# Reshaping a nanobody against an integron gene cassette protein

The surface this nanobody covered, on a bacterial integron gene cassette protein, combined part of a helix, strands bearing leucine and isoleucine side chains, and loops with both charged and nonpolar residues. All structures and binding effects described here were computed, and none was measured.

Target sequence: MSEYKFTQYFENDVLLKRPYLKKEWCIRVIQNPLKCEPQENNRFRFWGIIPEFDNKILRVITLENKTTIHNAFPDRRFKL

Starting nanobody: QVQLQESGGGLVQAGGSLRLSCAASGNIDSIVVMGWYRQAPGKERELVASIFRSGTTYYADSVKGRFTISRDNAKNTVYLQMNSLKPEDTAVYYCAATALVPPGPGGPELELGDYWGQGTQVTVSS

Modelled complex:
């Protein structure tokens, strides 16, 4: 199984700002993406559905390795 | 574009088991996640379990260890095996699917659509 990690920014900023987020949601999005694409600073962004969070779409941003989670938030304006 | 047909509900004594089935038809390749919801009288509908195309599953805390969701890809059917049933599991159970909706005549955009079965009653007597 892939080992997933979370940056200090995620732990100390993102989760404090968004206490409703669960780390397991971020991992699930990476494993079941609707879409994945590269973004600036050698990062990747993923979108996925969280059924138990009212089917909201979560954007998850990883470092280059696609397994270190840096940021996550609900993305109300996502379109494929 | 996606049709869901449930079966397998009924009356069972506490401690018993039931297996629900949900057969999907239509544009099944567009389905991203399927699952089961339930609604007891006077309560809001709640997610019970879900399964992604990859096989990844989710379970509500109230059913973990007792219920198992699985998929038979050859039959396009999702199952909910319900063991150690309790009276509080009494509800109407709904199969649901979330799918990518094909582009309409006006554009190439894809959207997510939710599809629901008709519901099947599960009654657990003490």
């Amino acid at each position: 199984m892939s080992e997933y990690k979370f940056t200090q920014y995620f732990e100390n900023d993102v989760l404090l700002k968004r206490p409703y987020l669960k780390k397991e949601w971020c991992i699930r999005v990476i494993q079941n993406p609707l879409k994945c694409e590269p973004q600036e600073n050698n990062r990747f962004r993923f979108w996925g559905i969280i059924p138990e969070f009212d089917n909201k779409i979560l954007r998850v941003i990883t470092l280059e390795n696609k397994t270190t989670i840096h940021n996550a938030f609900p993305d109300r304006r996502f379109k494929l | 574009q996606v049709q869901l047909q449930e079966s397998g509900g009924g009356l069972v004594q506490a401690g018993g088991s039931l297996r629900l089935s949900c057969a999907a038809s239509g544009n099944i390749d567009s389905i991203v996640v399927m699952g089961w919801y339930r609604q007891a009288p006077g309560k809001e509908r709640e997610l019970v379990a879900s399964i992604f195309r990859s096989g990844t599953t989710y379970y509500a805390d109230s059913v973990k260890g007792r219920f198992t969701i699985s998929r038979d890809n050859a039959k396009n059917t999702v199952y909910l095996q319900m063991n150690s049933l309790k009276p509080e599991d009494t509800a109407v159970y709904y199969c649901a699917a979330t799918a990518l909706v094909p582009p309409g005549p006006g554009g190439p955009e894809l959207e997510l659509g939710d599809y629901w079965g008709q519901g099947t009653q599960v009654t657990v007597s003490s």

Residues are numbered sequentially along each chain, rather than by an antibody convention.

In the starting model, the binder's CDR2 lay against target Arg28, Asn32, Pro51 and Glu52, with framework Leu47 also touching the last two. Val32 in CDR1 met target Leu34 and Ile49, while CDR3 covered those two along with Ile57 and Leu80. Each round mutated the binder and compared the result with the current lead, the best design up to that point.

## Round 1: serine 50 to valine, leucine 100 to tyrosine, leucine 110 to tryptophan

Checked in silico, these three mutations looked like a major downgrade, and the starting design remained the lead. Ser50 in CDR2 had rested against target Pro51, and both CDR3 leucines against target Leu80. The variant had no reliable pose. Two larger rings may have crowded Leu80, but the three changes could not be separated.

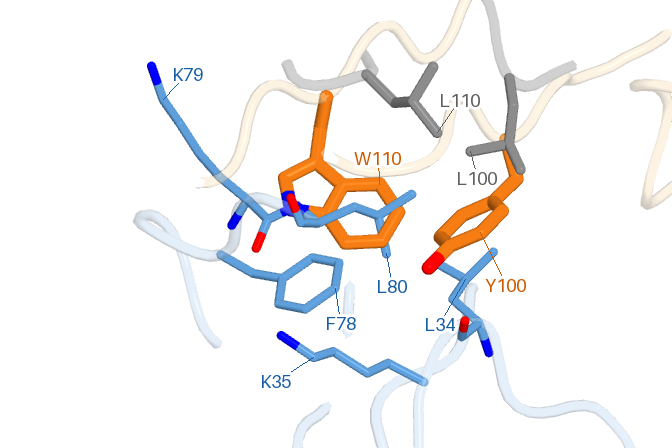
Leucine 110 to tryptophan and leucine 100 to tyrosine, overlaid on the earlier pose near target Leu34, Lys79 and Leu80, with old side chains gray, new ones orange and target residues blue. Dashes in these pictures mark polar contacts in a single prediction; the discussion ignores those that don't recur across predictions.

## Round 2: serine 54 to asparagine

Serine 54 to asparagine was a large predicted loss for binding and was dropped. The CDR2 serine had hydrogen-bonded to target Asn32, whereas the variant could not be placed with confidence. Asparagine can also form hydrogen bonds, so the contacts did not explain the size of the loss.

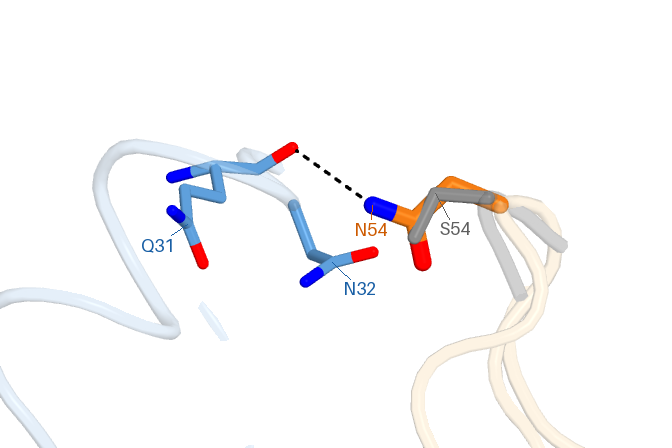
Serine 54 to asparagine, with target Gln31 and Asn32.

## Round 3: glutamate 111 to threonine

The predicted affinity for glutamate 111 to threonine was an improvement over the current lead, so the mutation was kept. Neither side chain at this CDR3 position touched the target consistently. Removing a charge or adding a β-branched residue might have altered the loop's preferred shape, but no contact accounted for the gain.

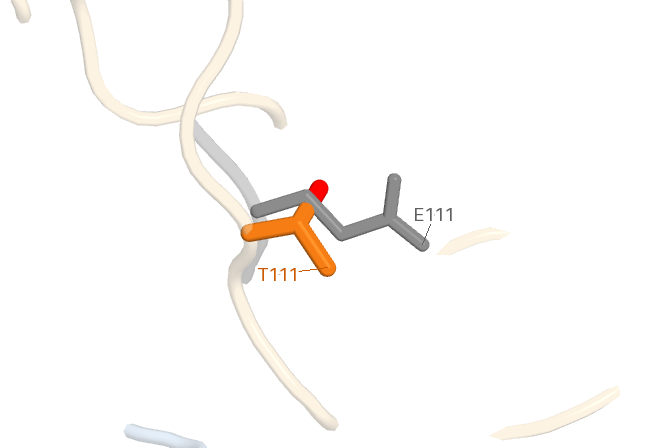
Glutamate 111 to threonine, with no target residue near enough to draw.

## Round 4: serine 54 to threonine, proline 108 to arginine

This pair seemed to enhance modelled affinity, and both mutations were carried forward. Thr54 retained the hydrogen bond to target Asn32 and now also packed against it. Position 108 in CDR3 made no lasting contact before or after, while the binder's Leu112 lost touch with target Leu34. Threonine's added methyl group offered a plausible explanation, though an indirect effect of Arg108 remained possible.

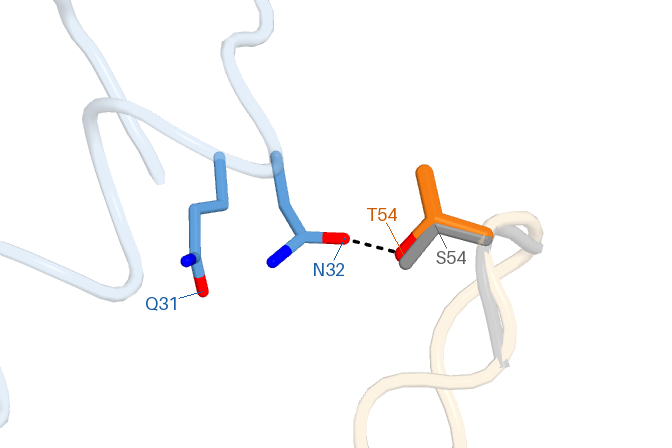
Serine 54 to threonine, with target Gln31 and Asn32.

## Round 5: threonine 56 to valine, leucine 100 to lysine, leucine 110 to isoleucine

The combined change was predicted to hurt binding badly and was set aside. In CDR2, Val56 still lay against target Arg28 but lacked the hydroxyl that had bonded to Asn32. The two leucines had sat against target Leu80; now Lys100 only grazed Leu34, and Ile110 only brushed Phe78 and Leu80.

Elsewhere, the binder's Glu109 lost a salt bridge to target Lys79, Val32 left target Ile49, and Leu112 traded target Ile57 for Leu34. The interface appeared to loosen in several places at once.

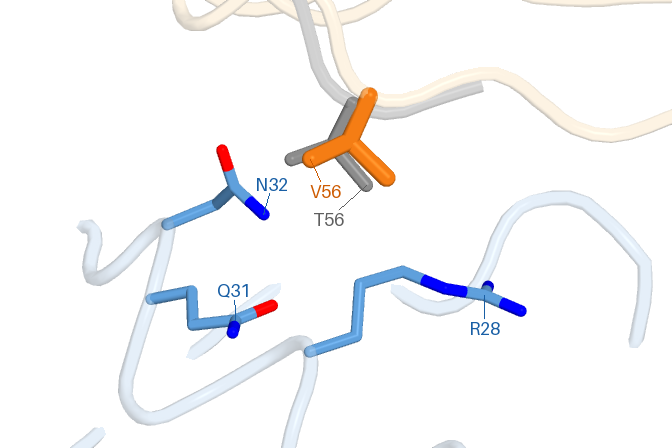
Threonine 56 to valine, with target Arg28, Gln31 and Asn32.

## Round 6: phenylalanine 52 to serine, leucine 112 to proline

For this binder, the two mutations were expected to hinder binding severely, and neither was kept. The CDR2 ring of Phe52 had covered target Arg28, Asn32 and Pro51, while Leu112 met target Ile49 and Ile57. No dependable pose emerged. Serine removes most of the ring's bulk and proline restricts the backbone, so either could have been responsible.

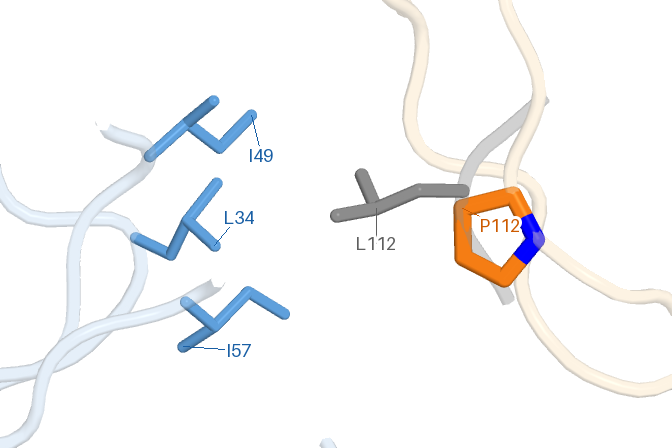
Leucine 112 to proline, overlaid on the earlier pose beside target Leu34, Ile49 and Ile57.

## Round 7: aspartate 114 to isoleucine

Checked computationally, aspartate 114 to isoleucine looked like a wash, and the lead stayed as it was. The CDR3 aspartate had hydrogen-bonded to target Asn55, which isoleucine only skimmed. That bond apparently added little overall, as can happen when water is an equally good partner.

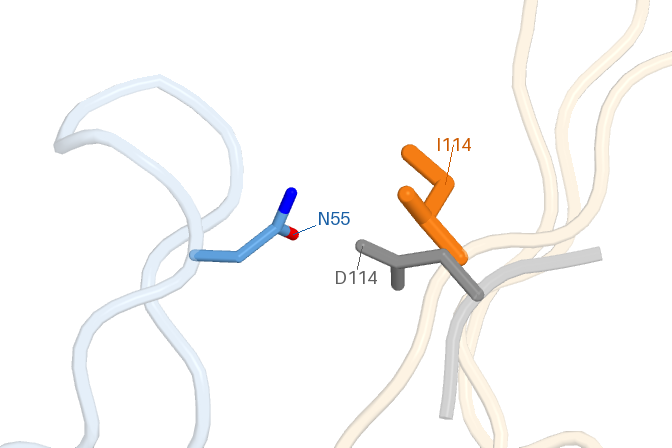
Aspartate 114 to isoleucine, with target Asn55.

## Round 8: glycine 113 to tyrosine

Glycine 113 to tyrosine was a predicted loss for binding and was discarded. Neither residue made a persistent target contact, but over in CDR2, Thr54 stopped packing against target Asn32. Glycine permits backbone angles that other residues resist, so replacing it may have disturbed CDR3 and shifted the binder.

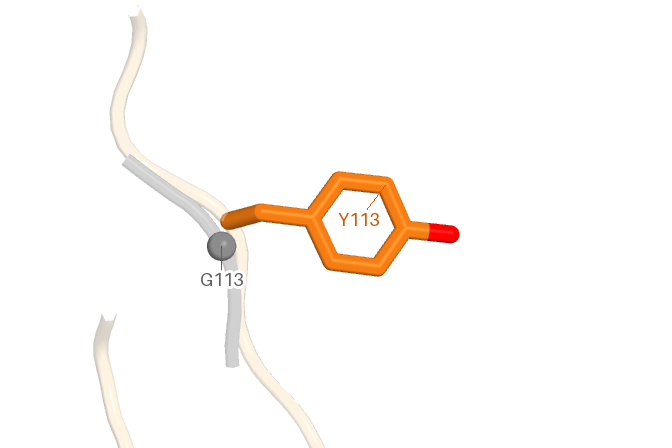
Glycine 113 to tyrosine, with no target residue in drawing range.

## Round 9: phenylalanine 52 to tyrosine

With phenylalanine 52 to tyrosine, computed affinity improved on the current lead, and the variant took its place. The ring kept its contacts with target Arg28, Asn32 and Pro51, and the residue gained hydrogen bonds to Arg28 and the backbone of Ile49. Because this mutation was made alone, the benefit could be traced to the added hydroxyl, which probably found polar partners without disturbing the ring's fit.

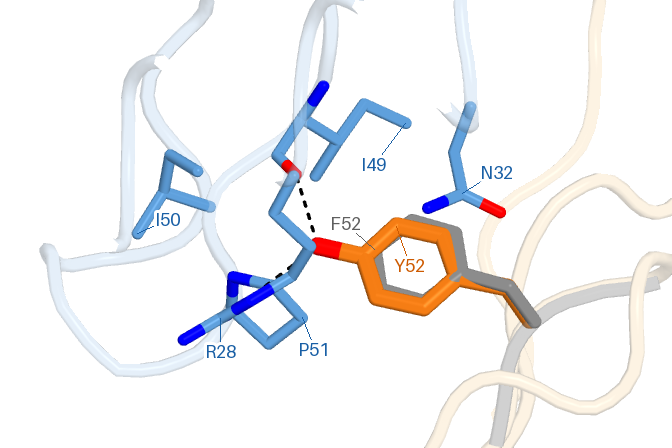
Phenylalanine 52 to tyrosine, among target Arg28, Asn32, Ile49, Ile50 and Pro51.

## Round 10: serine 50 to isoleucine, threonine 56 to leucine, glutamate 109 to tyrosine

These mutations seemed to diminish predicted affinity sharply and were not retained. In the lead, Ser50 touched target Pro51, Thr56 met Arg28 and bonded to Asn32, and Glu109 in CDR3 paired with Lys79. The variant gave no trustworthy pose. It had added bulk at all three sites while giving up the groups needed for that hydrogen bond and salt bridge, leaving several possible causes.

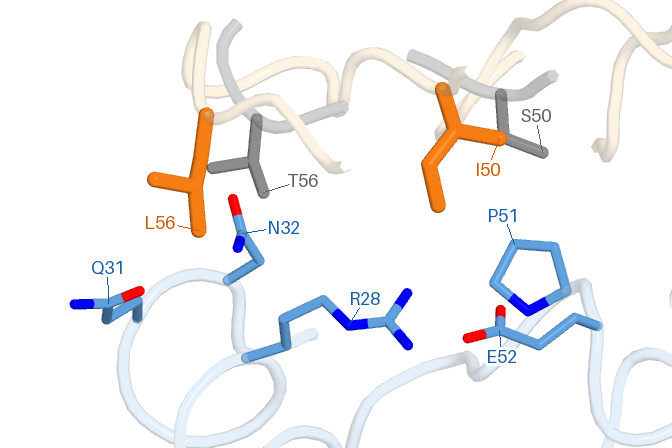
Threonine 56 to leucine and serine 50 to isoleucine, with target Arg28, Asn32, Pro51 and Glu52.

## Round 11: threonine 98 to asparagine, leucine 100 to phenylalanine

This double change in CDR3 hurt modelled binding greatly, so the lead was unchanged. Thr98 had lain against target Ile49 and hydrogen-bonded to Asn55, and Leu100 had touched Leu80. With no convincing pose for the variant, the contacts offered no explanation.

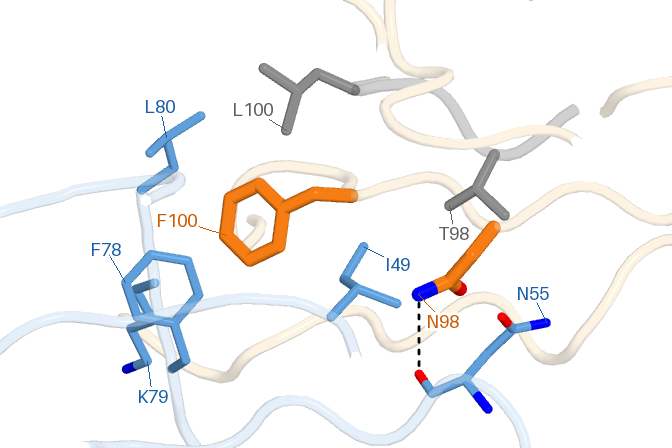
Threonine 98 to asparagine and leucine 100 to phenylalanine, with target Ile49, Asn55, Phe78 and Leu80.

## Round 12: threonine 98 to asparagine, leucine 100 to phenylalanine, aspartate 114 to isoleucine

For this binder, the three mutations together were predicted to help binding, and all entered the lead. Asn98 preserved threonine's contacts with target Ile49 and Asn55, while the larger Phe100 reached Leu34 as well as Leu80. Ile114 gave up the hydrogen bond to target Asn55, and the binder's framework Tyr37 formed one instead.

Only Ile114 distinguished this variant from that of round 11, yet it had been neutral alone in an earlier lead. Its value therefore depended on context. Removing the aspartate may have let the polar groups around target Asn55 rearrange.

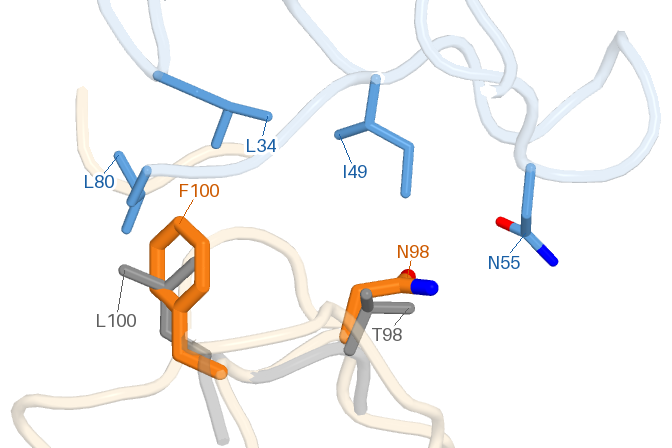
Threonine 98 to asparagine and leucine 100 to phenylalanine, with target Leu34, Ile49, Asn55 and Leu80.

## Round 13: tyrosine 52 to phenylalanine, asparagine 98 to serine, glutamate 109 to isoleucine

Assessed in silico, this set looked like a steep downgrade and was rejected. Phe52 still packed against the target but lost the hydrogen bonds to Arg28 and the Ile49 backbone. The shorter Ser98 hardly reached target Ile49 and Asn55, and Ile109 touched Lys79 without a salt bridge. The binder's Tyr58 also slipped off target Arg28. Retained packing apparently could not offset the polar losses, consistent with round 9.

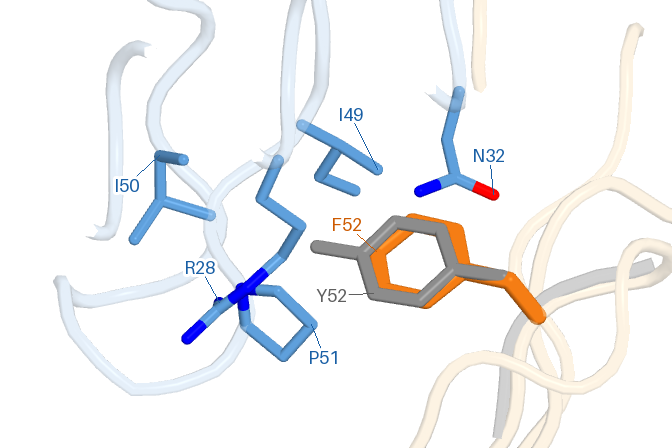
Tyrosine 52 to phenylalanine, among target Arg28, Asn32, Ile49, Ile50 and Pro51.

## Round 14: tyrosine 52 to alanine, phenylalanine 100 to tyrosine

The pair was a heavy computed loss for binding and went no further. No credible pose was found. Alanine removed both the ring and the hydroxyl that had engaged target Arg28, Asn32 and Ile49. Tyr100 brought a hydroxyl to a position facing nonpolar target Leu34 and Leu80, which may have added to the cost.

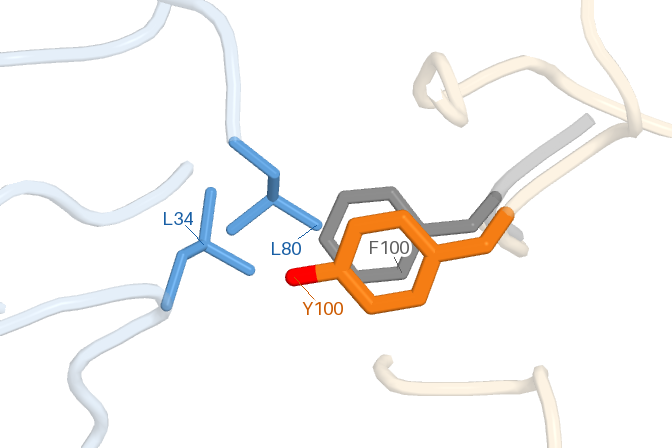
Phenylalanine 100 to tyrosine, overlaid on the earlier pose beside target Leu34 and Leu80.

## Round 15: tyrosine 58 to histidine

Predicted affinity for tyrosine 58 to histidine showed no real departure from the current lead, so tyrosine stayed. Both rings at this CDR2 position lay against target Arg28 and Glu52, and histidine added a hydrogen bond to Arg28. That bond may only have repaid the cost of shedding water or of having a smaller ring.

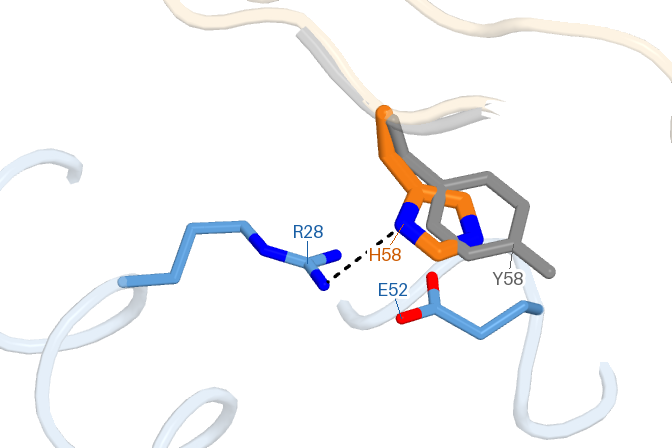
Tyrosine 58 to histidine, with target Arg28 and Glu52.

## Round 16: proline 103 to serine, leucine 112 to valine

These CDR3 mutations seemed to enhance predicted affinity, and both were adopted. Ser103 lightly touched target Lys79, where proline had made no regular contact. Val112, though smaller than leucine, added target Ile49 to its contacts with Leu34 and Ile57.

Nearby, the binder's Leu110 gained a backbone-to-backbone hydrogen bond with target Leu80, and Thr111 bonded to the backbone of target Phe78. The loop appeared to settle closer, although neither mutation could be credited alone.

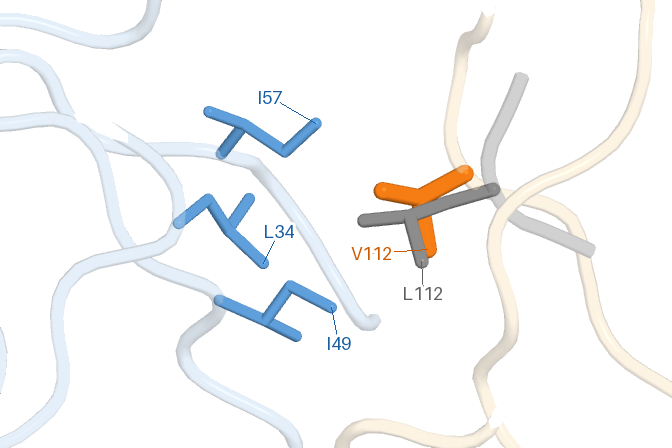
Leucine 112 to valine, with target Leu34, Ile49 and Ile57.

## Round 17: threonine 54 to asparagine, threonine 56 to glutamate

This change was expected to hurt binding, and both threonines were retained. Asn54 kept a hydrogen bond to target Asn32 and added one to the Gln31 backbone, but lost threonine's packing against Asn32. Glu56 kept the same contacts with target Arg28 and Asn32. Unlike in round 2, a design with Asn54 held a pose, yet close fit may have mattered more than an extra bond.

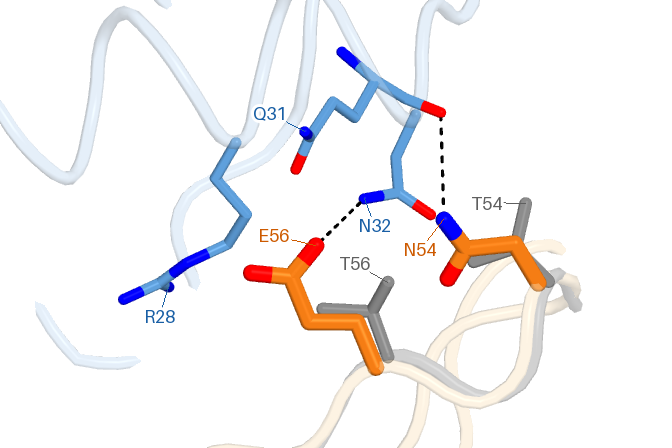
Threonine 56 to glutamate and threonine 54 to asparagine, with target Arg28, Gln31 and Asn32.

## Round 18: tyrosine 52 to lysine, threonine 111 to glutamate

For this binder, the pair was predicted to hinder binding strongly and was left behind. The variant could not be positioned reliably. Lysine replaced the ring beside target Arg28 with a like charge, a plausible source of repulsion. Glu111 reversed round 3, removing a threonine that now bonded to the target's Phe78 backbone and rested against Lys79.

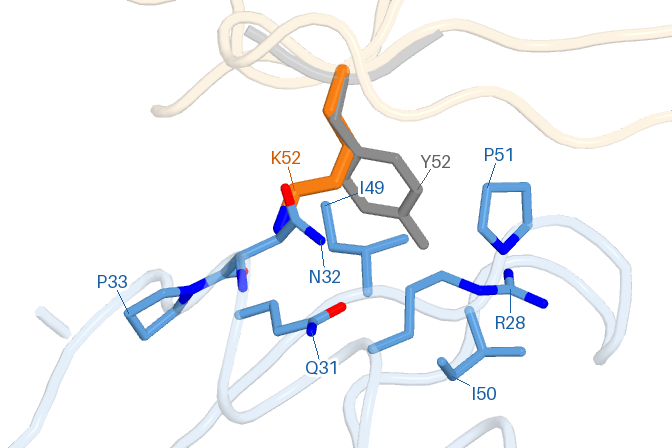
Tyrosine 52 to lysine, overlaid on the earlier pose near target Arg28, Asn32, Ile49 and Pro51.

## Round 19: tyrosine 52 to isoleucine, threonine 111 to proline

Checked by computation, these two mutations looked like a substantial downgrade, and the lead stood. Again the pose was uncertain. Isoleucine offered neither a flat ring nor a hydroxyl to target Arg28 and Ile49. Proline has no hydroxyl or backbone NH, so it could not donate a hydrogen bond to the target's Phe78 backbone. Either change might have sufficed.

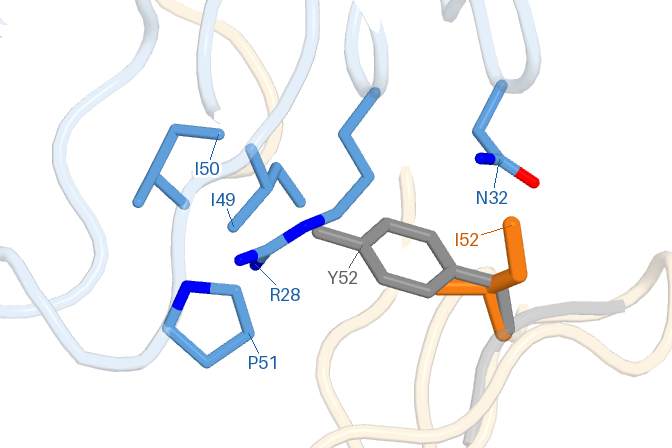
Tyrosine 52 to isoleucine, overlaid on the earlier pose near target Arg28, Asn32, Ile49 and Pro51.

## The resulting design

The best design overall came from round 16: QVQLQESGGGLVQAGGSLRLSCAASGNIDSIVVMGWYRQAPGKERELVASIYRTGTTYYADSVKGRFTISRDNAKNTVYLQMNSLKPEDTAVYYCAANAFVPSGPGGRELTVGIYWGQGTQVTVSS

It carried Tyr52 and Thr54 in CDR2, and Asn98, Phe100, Ser103, Arg108, Thr111, Val112 and Ile114 in CDR3. Its predicted binding was far better than that of the starting nanobody, and its interface was modelled with confidence.

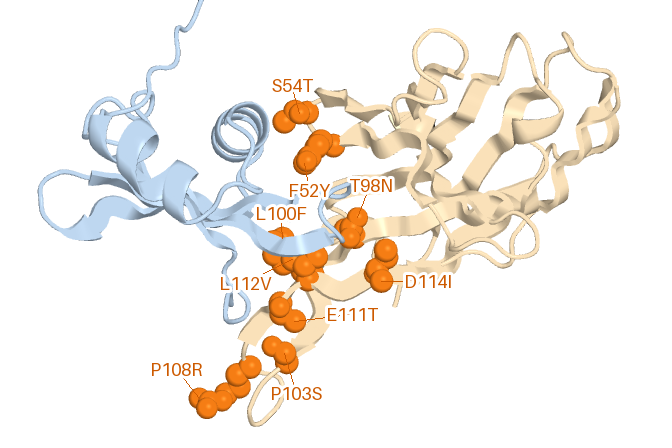
The whole final complex, with the target pale blue, the binder pale orange and side chains that differ from the start as orange spheres.

## What this target wants from a binder

Around target Arg28 and Asn32, the predictions favored side chains that both packed and hydrogen-bonded: tyrosine at binder position 52 and threonines at 54 and 56. Position 58 accepted tyrosine or histidine.

Over target Leu34, Ile49, Ile57 and Leu80, they favored nonpolar residues, with phenylalanine at binder position 100, leucine at 110 and valine at 112. Polar contacts bordered this patch: the binder's Asn98 and Tyr37 with target Asn55, Glu109 with Lys79, and Leu110 and Thr111 with the target backbone. Asn98 and Phe100 were favored only alongside Ile114.

The predictions disfavored asparagine at binder position 54 and tyrosine in place of Gly113. Designs also fared poorly with a nonaromatic residue at 52, a larger nonpolar one at 50, tyrosine or lysine at 100, an uncharged residue at 109, or proline at 111 or 112, though each of these was tried only together with other mutations.